The target is a halobacterial output domain-containing protein from the Halobacteriales, and the binder is an antibody Fv.

Target sequence: MNGELVVEYDEEFDRHVVEFDADDDRSTSEVVVYAVSEVSGEEPTTLRPLGTVIDPDALDTIFDRCPDDDRGDAHISFEYEGYEVTVFSHGRLTITESRT

Starting Fv: VH: QVQLTESGPGLVAPSQSLSITCTVSGFSLTDYQVHWVRQPPGKGLEWLVVIFVSGSTSYNSALKSRLSISKDNSKSQVFLKMNSLQTDDTAMYYCARNRVLKYWGQGTTLTVSS VL: DIELTQSPATLSVTPGDSVSLSCRASQSVRYMLHWYQQKSHESPRLLIKYAKHRESGIPSRFSGSGSGTDFTLSINSVETEDFGMYFCQQSRKLPSTFGGGTKLEIK

Modelled complex:
């Protein structure tokens, strides 16, 4: 598995997007930290610990979707480092500037 | 509305220190990072430093030994200090909001002259 | 550091001409390349962010293209208000860097 995170820009919604799959060696929490690091320019090790703003176990289990229940677009949204981060159960992460 | 306003001493003698304040309104320093950029007369733009939402900082490596940045979130102010000024530090100094520099202050001129 | 090389240094044109300004990066900046206009005695103005997203309020005659290391700002049918300096900026890696600029001037 490569170590490079691909962060893209969605012009229609003025937001950063990361697509990742279940085969990624990194946890969802790790993907969030590295994605916010890429967008903000701040090193991952100097960001606030993610656990101070959201339960990392809740994030890491969002990929554990029941195949019979895959119609849900389950997501979790939270503020982190001045950004609004949304994680979708289908392996998508979006990052926008905080609304407040 | 989003505003950034720089204020500084204008004229400073060589070897002295610069202190410039960026006062922001229309947004919170808990939500946005602030960058400093300078422009010598008739020349291009040089990025100096950022202070992130978290308060961590990153400096232009060529100037790191002479620069420091801090902020006071409650006063909506970012402070830039530069030591050991030389005449080639003469420039317009801007603060700007976020990594993509959409919102800029009007700039403050620093002249370093004997 | 990522160097940005802008060319040409100066473009002399007549209003109505269409022009392209080049910005080349010494290593990939992916989509994280932004274009600014600066008129005399003014702060820079963001035109295009993330290579091709035109900012709100920017005329449609401005467009951006490219990715990775080669980027272009195009101005279709230059108007008299467009004369001034144009800078590119990369935001992929710190230190953030700017190109040396292209001056767009009246022929």
């Amino acid at each position: 598995m490569n170590g490079e995170l691909v962060v893209e820009y969605d012009e229609e919604f003025d937001r950063h997007v990361v697509e990742f799959d279940a085969d990624d060696d990194r946890s969802t929490s790790e993907v969030v930290v590295y994605a916010v690091s890429e967008v903000s320019g701040e090193e991952p090790t100097t960001l606030r610990p993610l656990g101070t703003v959201i339960d990392p176990d809740a994030l890491d289990t969002i990929f554990d979707r029941c195949p019979d229940d895959d119609r849900g677009d389950a997501h979790i949204s939270f503020e982190y480092e001045g950004y609004e981060v949304t994680v979708f159960s289908h392996g998508r992460l979006t990052i926008t500037e905080s609304r407040t | 509305q989003v505003q950034l306003t720089e204020s500084g001493p204008g004229l400073v003698a060589p070897s002295q220190s610069l202190s410039i304040t960026c006062t922001v309104s229309g947004f919170s320093l808990t939500d946005y990072q602030v960058h400093w950029v300078r422009q010598p007369p008739g020349k291009g733009l040089e990025w100096l430093v950022v202070i992130f939402v978290s308060g961590s900082t990153s400096y232009n490596s060529a100037l790191k030994s002479r620069l420091s940045i801090s902020k006071d979130n409650s006063k909506s102010q970012v402070f830039l200090k530069m030591n050991s000024l030389q005449t080639d530090d003469t420039a317009m100094y801007y603060c700007a909001r976020n990594r993509v520099l959409k919102y800029w202050g009007q700039g403050t001129t620093l002249t370093v002259s004997s | 550091d990522i160097e940005l090389t802008q060319s040409p240094a100066t473009l002399s044109v007549t209003p109505g001409d269409s022009v392209s300004l080049s910005c080349r990066a010494s290593q990939s900046v992916r989509y994280m390349l932004h274009w600014y206009q600066q008129k005399s005695h003014e702060s820079p103005r963001l035109l295009i962010k993330y290579a091709k997203h035109r900012e709100s309020g920017i005329p449609s005659r401005f467009s951006g293209s490219g990715s990775g290391t080669d980027f272009t700002l195009s101005i279709n049918s230059v108007e008299t208000e467009d004369f001034g300096m144009y800078f590119c900026q990369q935001s992929r890696k710190l230190p953030s860097t700017f190109g040396g600029g292209t001056k767009l001037e009246i022929k």

The site is largely acidic, taking in the target's V7 to H16 stretch, the helix end and loop from E38 to E42, and E81 and E97. Binder residues are marked HC (heavy chain) or LC (light chain), unmarked residues are the target's, and numbering is sequential along each chain. All structures and outcomes here are computed, with no experiment behind them.

## Variant 1: HC F52→S

After HC F52→S, the binder is predicted to lose much of its affinity relative to the starting design. The CDR-H2 phenylalanine lies against target G41 and E42, while the serine variant has no reliable pose. Glycine leaves the backbone exposed for a flat ring to cover, and serine is probably too small for that.

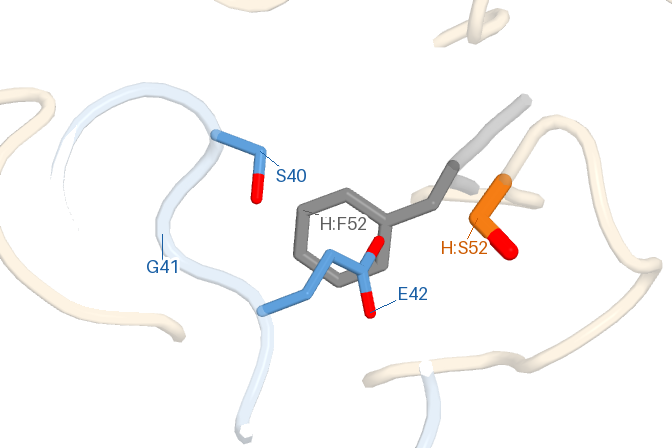
HC F52→S near target S40, G41 and E42, with the old side chain gray, the new one orange and the target blue. The close-ups each come from a single predicted structure, whose polar contacts are dashed; the text counts only contacts that most of the models share.

## Variant 2: HC Y32→K, LC M32→R

With HC Y32→K and LC M32→R, the binder may well bind far less avidly. The old residues, in CDR-H1 and CDR-L1, only graze target S98 and E38 respectively, and the variant cannot be placed with confidence. Adding positive charge is apparently not enough on this acidic surface, though either swap could be responsible.

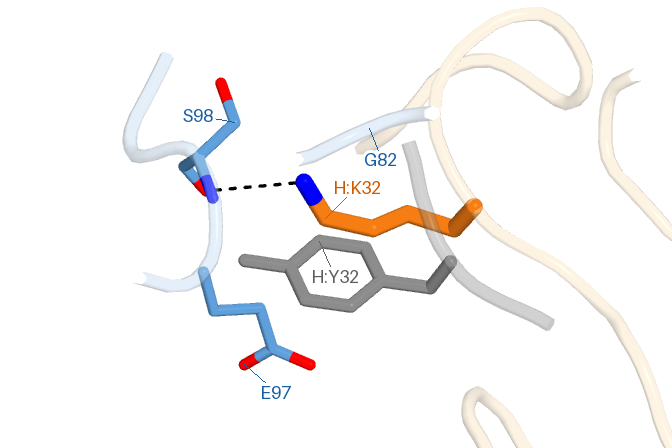
HC Y32→K beside target G82, E97 and S98.

## Variant 3: HC Y32→F, LC M32→N

HC Y32→F with LC M32→N is expected to improve binding, and this becomes the running best. Where tyrosine brushed target S98, phenylalanine packs against E97, S98 and T100, perhaps settling closer without the hydroxyl. LC N32 makes no lasting contact, but LC R30 and LC R92 gain salt bridges to E8 and E38 respectively, while HC R99 stops packing on G41. Neither swap can take sole credit.

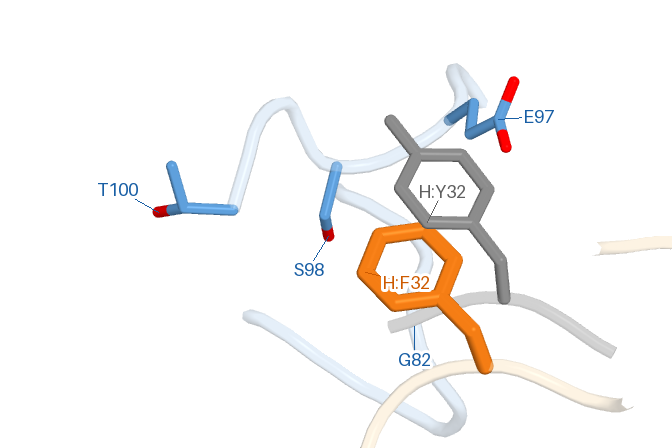
HC Y32→F with target G82, E97, S98 and T100.

## Variant 4: HC S54→V

For HC S54→V, the predicted consequence is a large loss in complex formation. This CDR-H2 serine hydrogen-bonds to target E42 and the T46 backbone. Valine can make neither bond and puts a greasy branch beside a carboxylate, which likely explains why no convincing pose emerges.

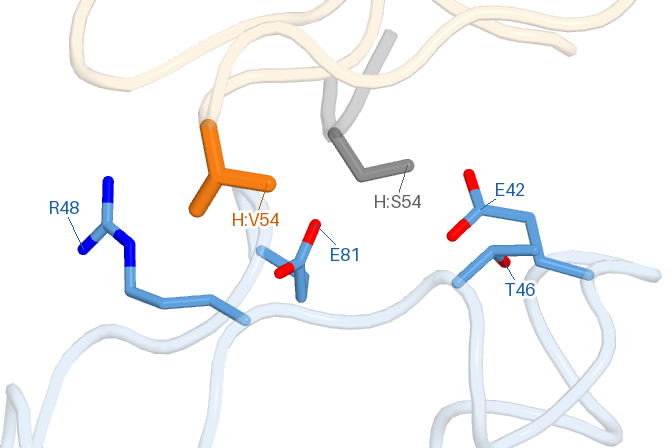
HC S54→V among target E42, T46, R48 and E81.

## Variant 5: HC R99→T, LC K49→S, LC K52→Y

Together, HC R99→T, LC K49→S and LC K52→Y strongly destabilize the modelled complex, leaving no dependable pose. In the running best, HC R99 in CDR-H3 hydrogen-bonds to the backbone of target E38, V39 and S40. Framework LC K49 forms a salt bridge with D14, and LC K52 in CDR-L2 rests on E11. Every swap removes a positive charge facing an acidic region, so the damage may be shared.

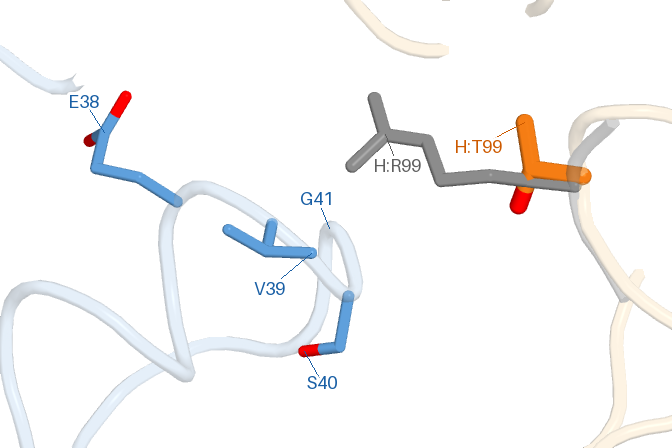
HC R99→T laid onto the earlier pose, by target E38, V39, S40 and G41.

## Variant 6: HC S54→I, LC Y31→Q

The HC S54→I and LC Y31→Q combination seems to hurt badly in the prediction, and its pose is uncertain. Isoleucine, like valine, gives up the serine's bonds to target E42 and T46. LC Y31 in CDR-L1 covers E8, Y9 and H16 and hydrogen-bonds to H16 and the V7 backbone. Glutamine is polar but lacks that broad face, although the HC swap alone might account for the loss.

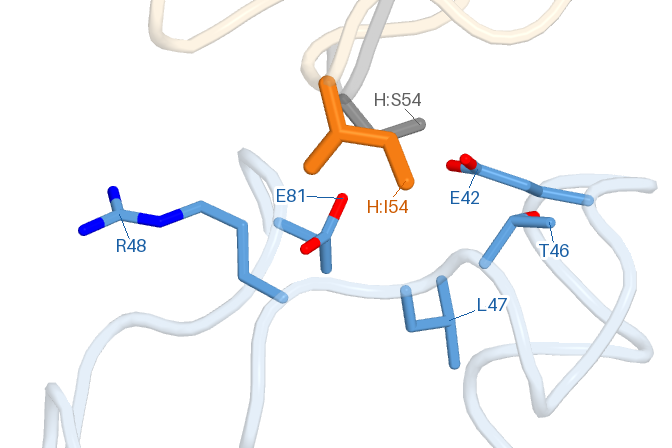
HC S54→I laid onto the earlier pose, with target E42, T46, L47, R48 and E81.

## Variant 7: HC D31→S, LC L94→N, LC S96→L

After HC D31→S, LC L94→N and LC S96→L, the computed affinity rises, and all three carry forward in the new running best. In CDR-L3, LC N94 hydrogen-bonds to the target G41 backbone, which leucine only skimmed. HC 31 in CDR-H1 stays in light contact with E81, G82 and T100, but dropping its negative charge may ease repulsion from E81. LC 96 has no steady contact before or after. The individual contributions cannot be separated.

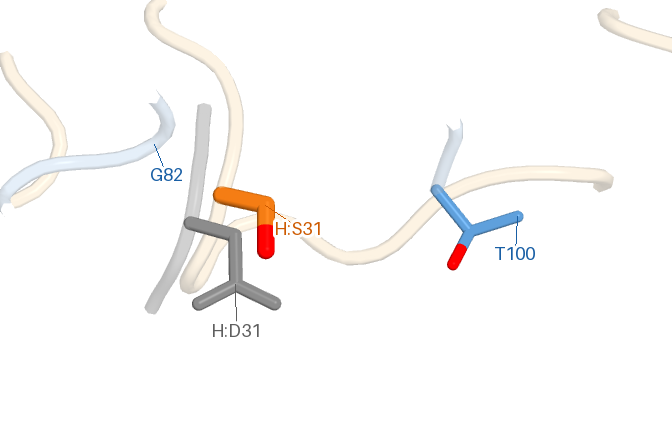
HC D31→S next to target G82 and T100.

## Variant 8: HC S28→Y, HC S56→A, LC Y50→P

With HC S28→Y, HC S56→A and LC Y50→P, the binder is expected to hold the target much more weakly, and no trustworthy pose appears. HC S28 in CDR-H1 only just reaches target T100, so the other swaps have more to lose. Alanine removes the CDR-H2 hydroxyl that bonds to E42 and T46. Proline removes a CDR-L2 ring that packs on Y9 and H16 and hydrogen-bonds to H16, and it may also distort the loop.

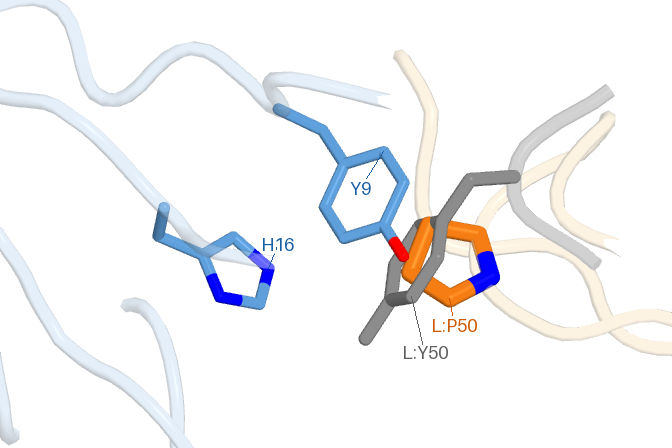
LC Y50→P facing target Y9 and H16.

## Variant 9: HC S54→H, HC N98→K, HC R99→N

Combining HC S54→H, HC N98→K and HC R99→N probably impairs binding severely, as the model finds no settled pose. The old residues hydrogen-bond to target E42 and T46 (HC S54), E97 (HC N98, in CDR-H3) and the S40 backbone (HC R99). The replacements can all donate hydrogen bonds too, so a mismatch in size and reach is a plausible cause.

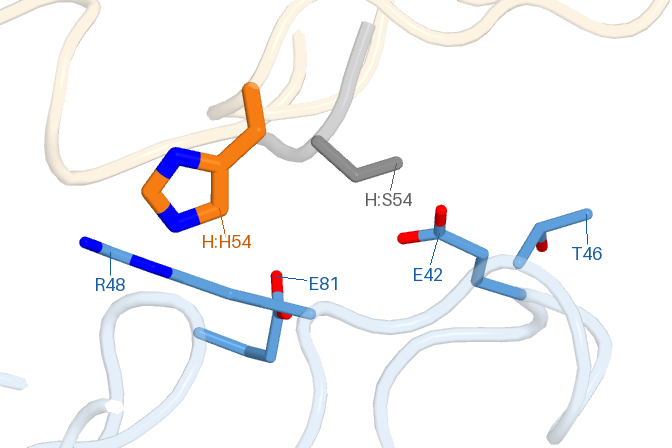
HC S54→H amid target E42, T46, R48 and E81.

## Variant 10: HC N98→G

For HC N98→G, the prediction is a gain in complex formation, making this the running best. Asparagine hydrogen-bonds to target E97, whereas glycine hardly meets it, so the contacts don't explain the gain. Glycine may relieve crowding or let CDR-H3 take a more comfortable shape.

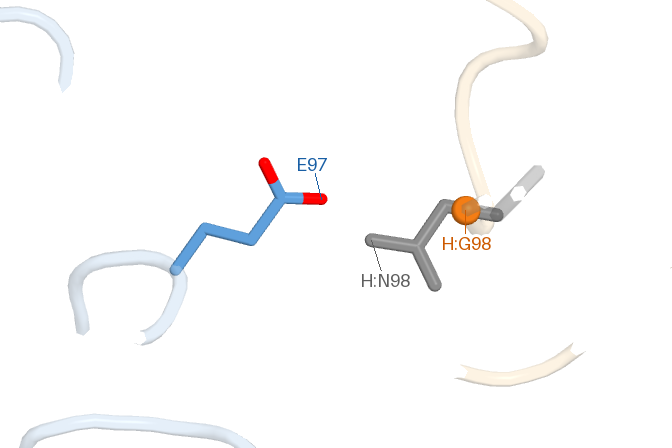
HC N98→G opposite target E97.

## Variant 11: HC R97→A, LC K49→Y

HC R97→A plus LC K49→Y greatly destabilizes the predicted complex, whose pose becomes unreliable. Tyrosine cannot reproduce the lysine's salt bridge to target D14. HC R97 has only glancing contact with E97, but may support CDR-H3 or add longer-range attraction. Both swaps of LC K49 so far fare poorly, though neither comes alone.

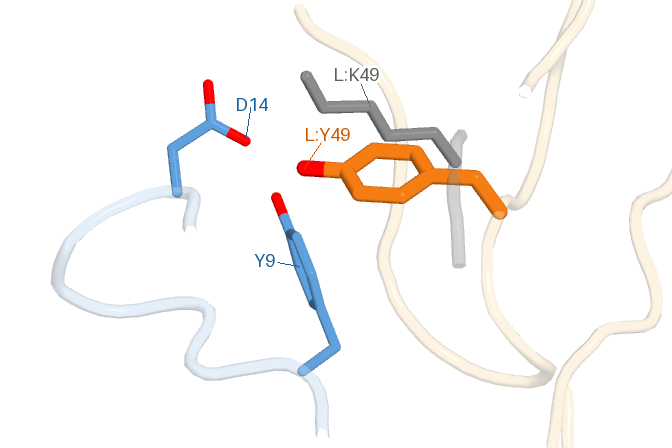
LC K49→Y close to target Y9 and D14.

## Variant 12: HC R99→S

The HC R99→S change seems to hurt predicted binding a great deal. In the running best, the arginine packs on target S40, while serine sits loosely near V39, S40, Y83 and E97. HC F32 also loses its packing on T100, and LC Y31 its packing and hydrogen bond with H16. The arginine may therefore help seat both chains.

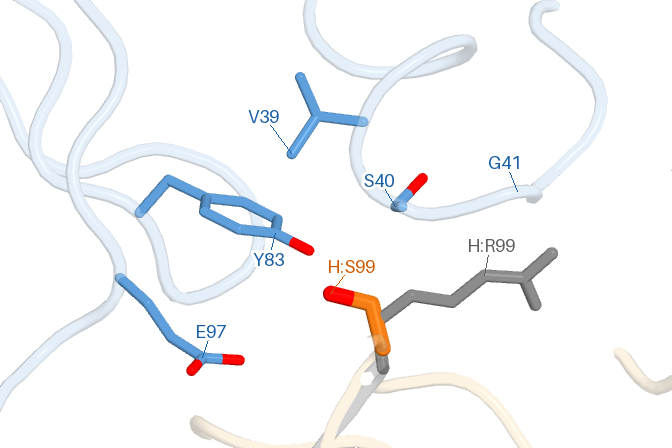
HC R99→S with target V39, S40, G41, Y83 and E97.

## Variant 13: LC Y50→F, LC N94→K

After LC Y50→F and LC N94→K, modelled affinity falls far below the running best, with no clear pose. Phenylalanine keeps a ring for target Y9 and H16 but lacks the hydroxyl for bonding to H16. Lysine may be too long to reproduce the asparagine's bond to the G41 backbone. Either could matter.

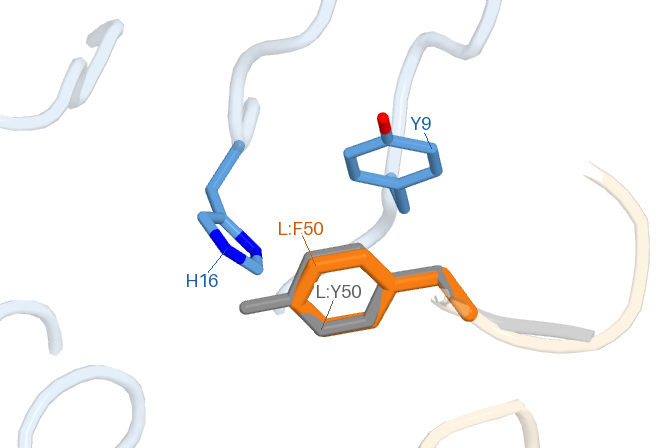
LC Y50→F laid onto the earlier pose, against target Y9 and H16.

## Variant 14: LC K52→R

With LC K52→R, the binder may well bind much as before, so the running best keeps its lysine. That lysine now only brushes target E11, and arginine packs against it without forming a salt bridge. The charge is unchanged, and the extra contact apparently adds little.

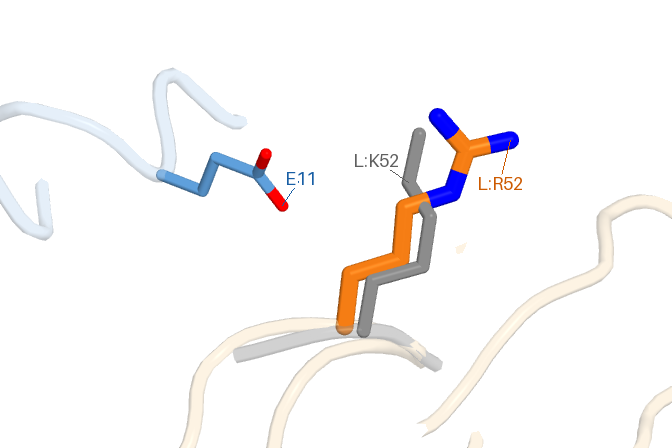
LC K52→R alongside target E11.

## Variant 15: HC R99→Y

HC R99→Y probably impairs binding sharply, going by the model. Packing on target S40 gives way to faint contact with V39, Y83 and E97. Hydrogen bonds also vanish between HC S31 and the T100 backbone, HC S56 and T46, and LC H53 and Y9. Since both serine and tyrosine fare badly here, bulk alone seems insufficient, and arginine's charge and flexible reach are the likelier needs.

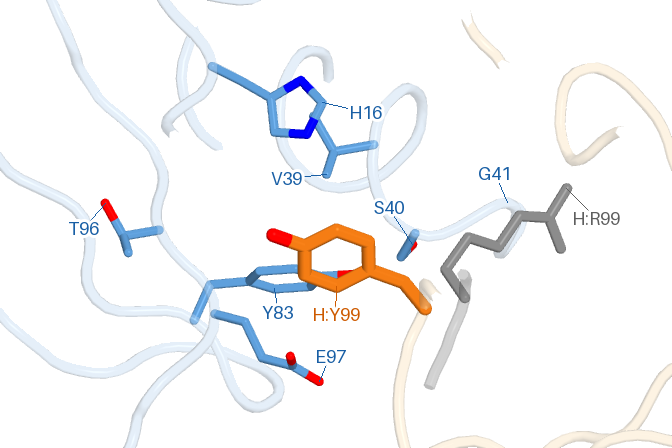
HC R99→Y surrounded by target H16, V39, S40, G41, Y83, T96 and E97.

## Variant 16: HC Q33→R, HC F52→M, HC S54→N

For HC Q33→R, HC F52→M and HC S54→N, the computed result is a steep loss in complex formation and no credible pose. HC Q33 in CDR-H1 bonds to the target S40 backbone, HC F52 covers G41 and E42, and HC S54 bonds to E42. The replacements keep broadly similar chemistry but change shape, which suggests this short stretch needs a close fit.

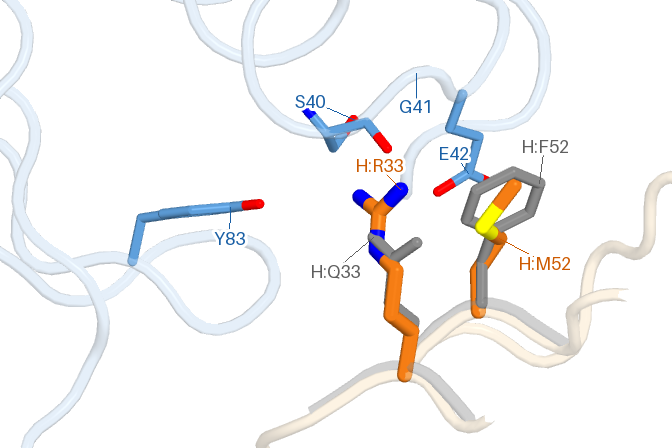
HC Q33→R and HC F52→M laid onto the earlier pose, near target S40, G41, E42 and Y83.

## Variant 17: HC G98→S, LC Y50→F

HC G98→S with LC Y50→F is predicted to destabilize the complex heavily, leaving its pose in doubt. Serine restores a side chain where glycine scarcely contacts target E97, and phenylalanine again removes the hydroxyl facing H16. That hydroxyl is a reasonable suspect, as both variants with LC F50 do poorly, but the swap is never tested alone.

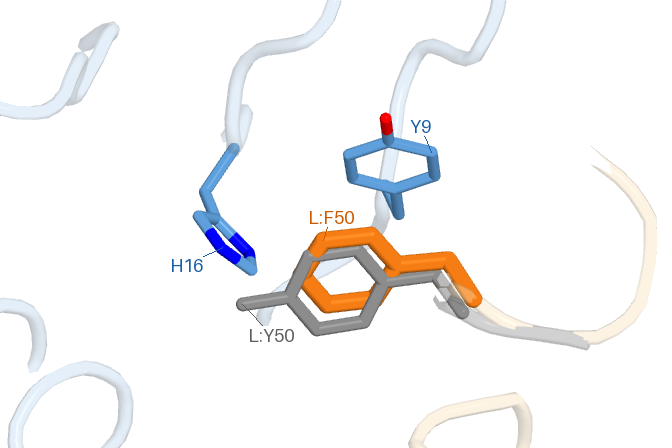
LC Y50→F laid onto the earlier pose, beside target Y9 and H16.

## What this target wants

The best design overall is variant 10, carrying HC D31→S, HC Y32→F, HC N98→G, LC M32→N, LC L94→N and LC S96→L. It is predicted to bind far better than the start, with moderate confidence in the interface.

Final Fv: VH: QVQLTESGPGLVAPSQSLSITCTVSGFSLTSFQVHWVRQPPGKGLEWLVVIFVSGSTSYNSALKSRLSISKDNSKSQVFLKMNSLQTDDTAMYYCARGRVLKYWGQGTTLTVSS VL: DIELTQSPATLSVTPGDSVSLSCRASQSVRYNLHWYQQKSHESPRLLIKYAKHRESGIPSRFSGSGSGTDFTLSINSVETEDFGMYFCQQSRKNPLTFGGGTKLEIK

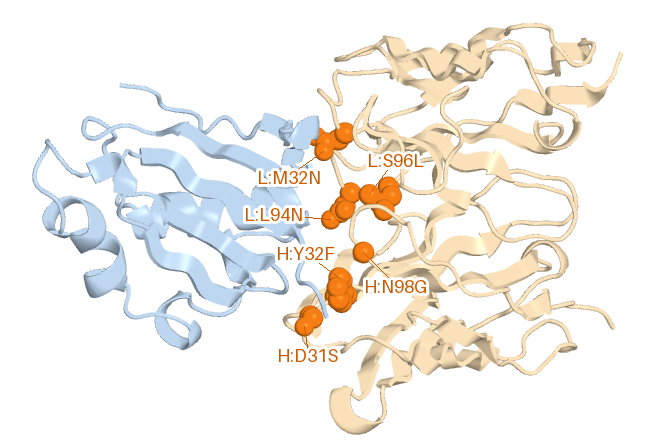
The whole final complex, with the target pale blue, the binder pale orange and side chains that differ from the start as orange spheres.

Around target S40 to T46, the predictions favor a ring at HC 52, a small hydroxyl at HC 54 and arginine at HC 99. Single swaps support these choices, as they do glycine over asparagine at HC 98. HC Q33, HC S56 and LC N94 add hydrogen bonds to the same stretch, while HC F32 packs on E97 and T100.

On the light-chain side, the favored arrangement has LC Y31 and LC Y50 packing on Y9 and H16 and bonding to H16, LC K49 pairing with D14, and LC R30 and LC R92 pairing with E38. This rests on contacts and combined swaps, so it is less certain. LC 52 takes lysine or arginine.

The predictions argue against shrinking HC 52 to serine, making HC 54 bulky or greasy, and replacing HC R99. More tentatively, avoid stripping the hydroxyl from LC Y50, breaking the salt bridge to D14, or adding positive charges just because the target is acidic.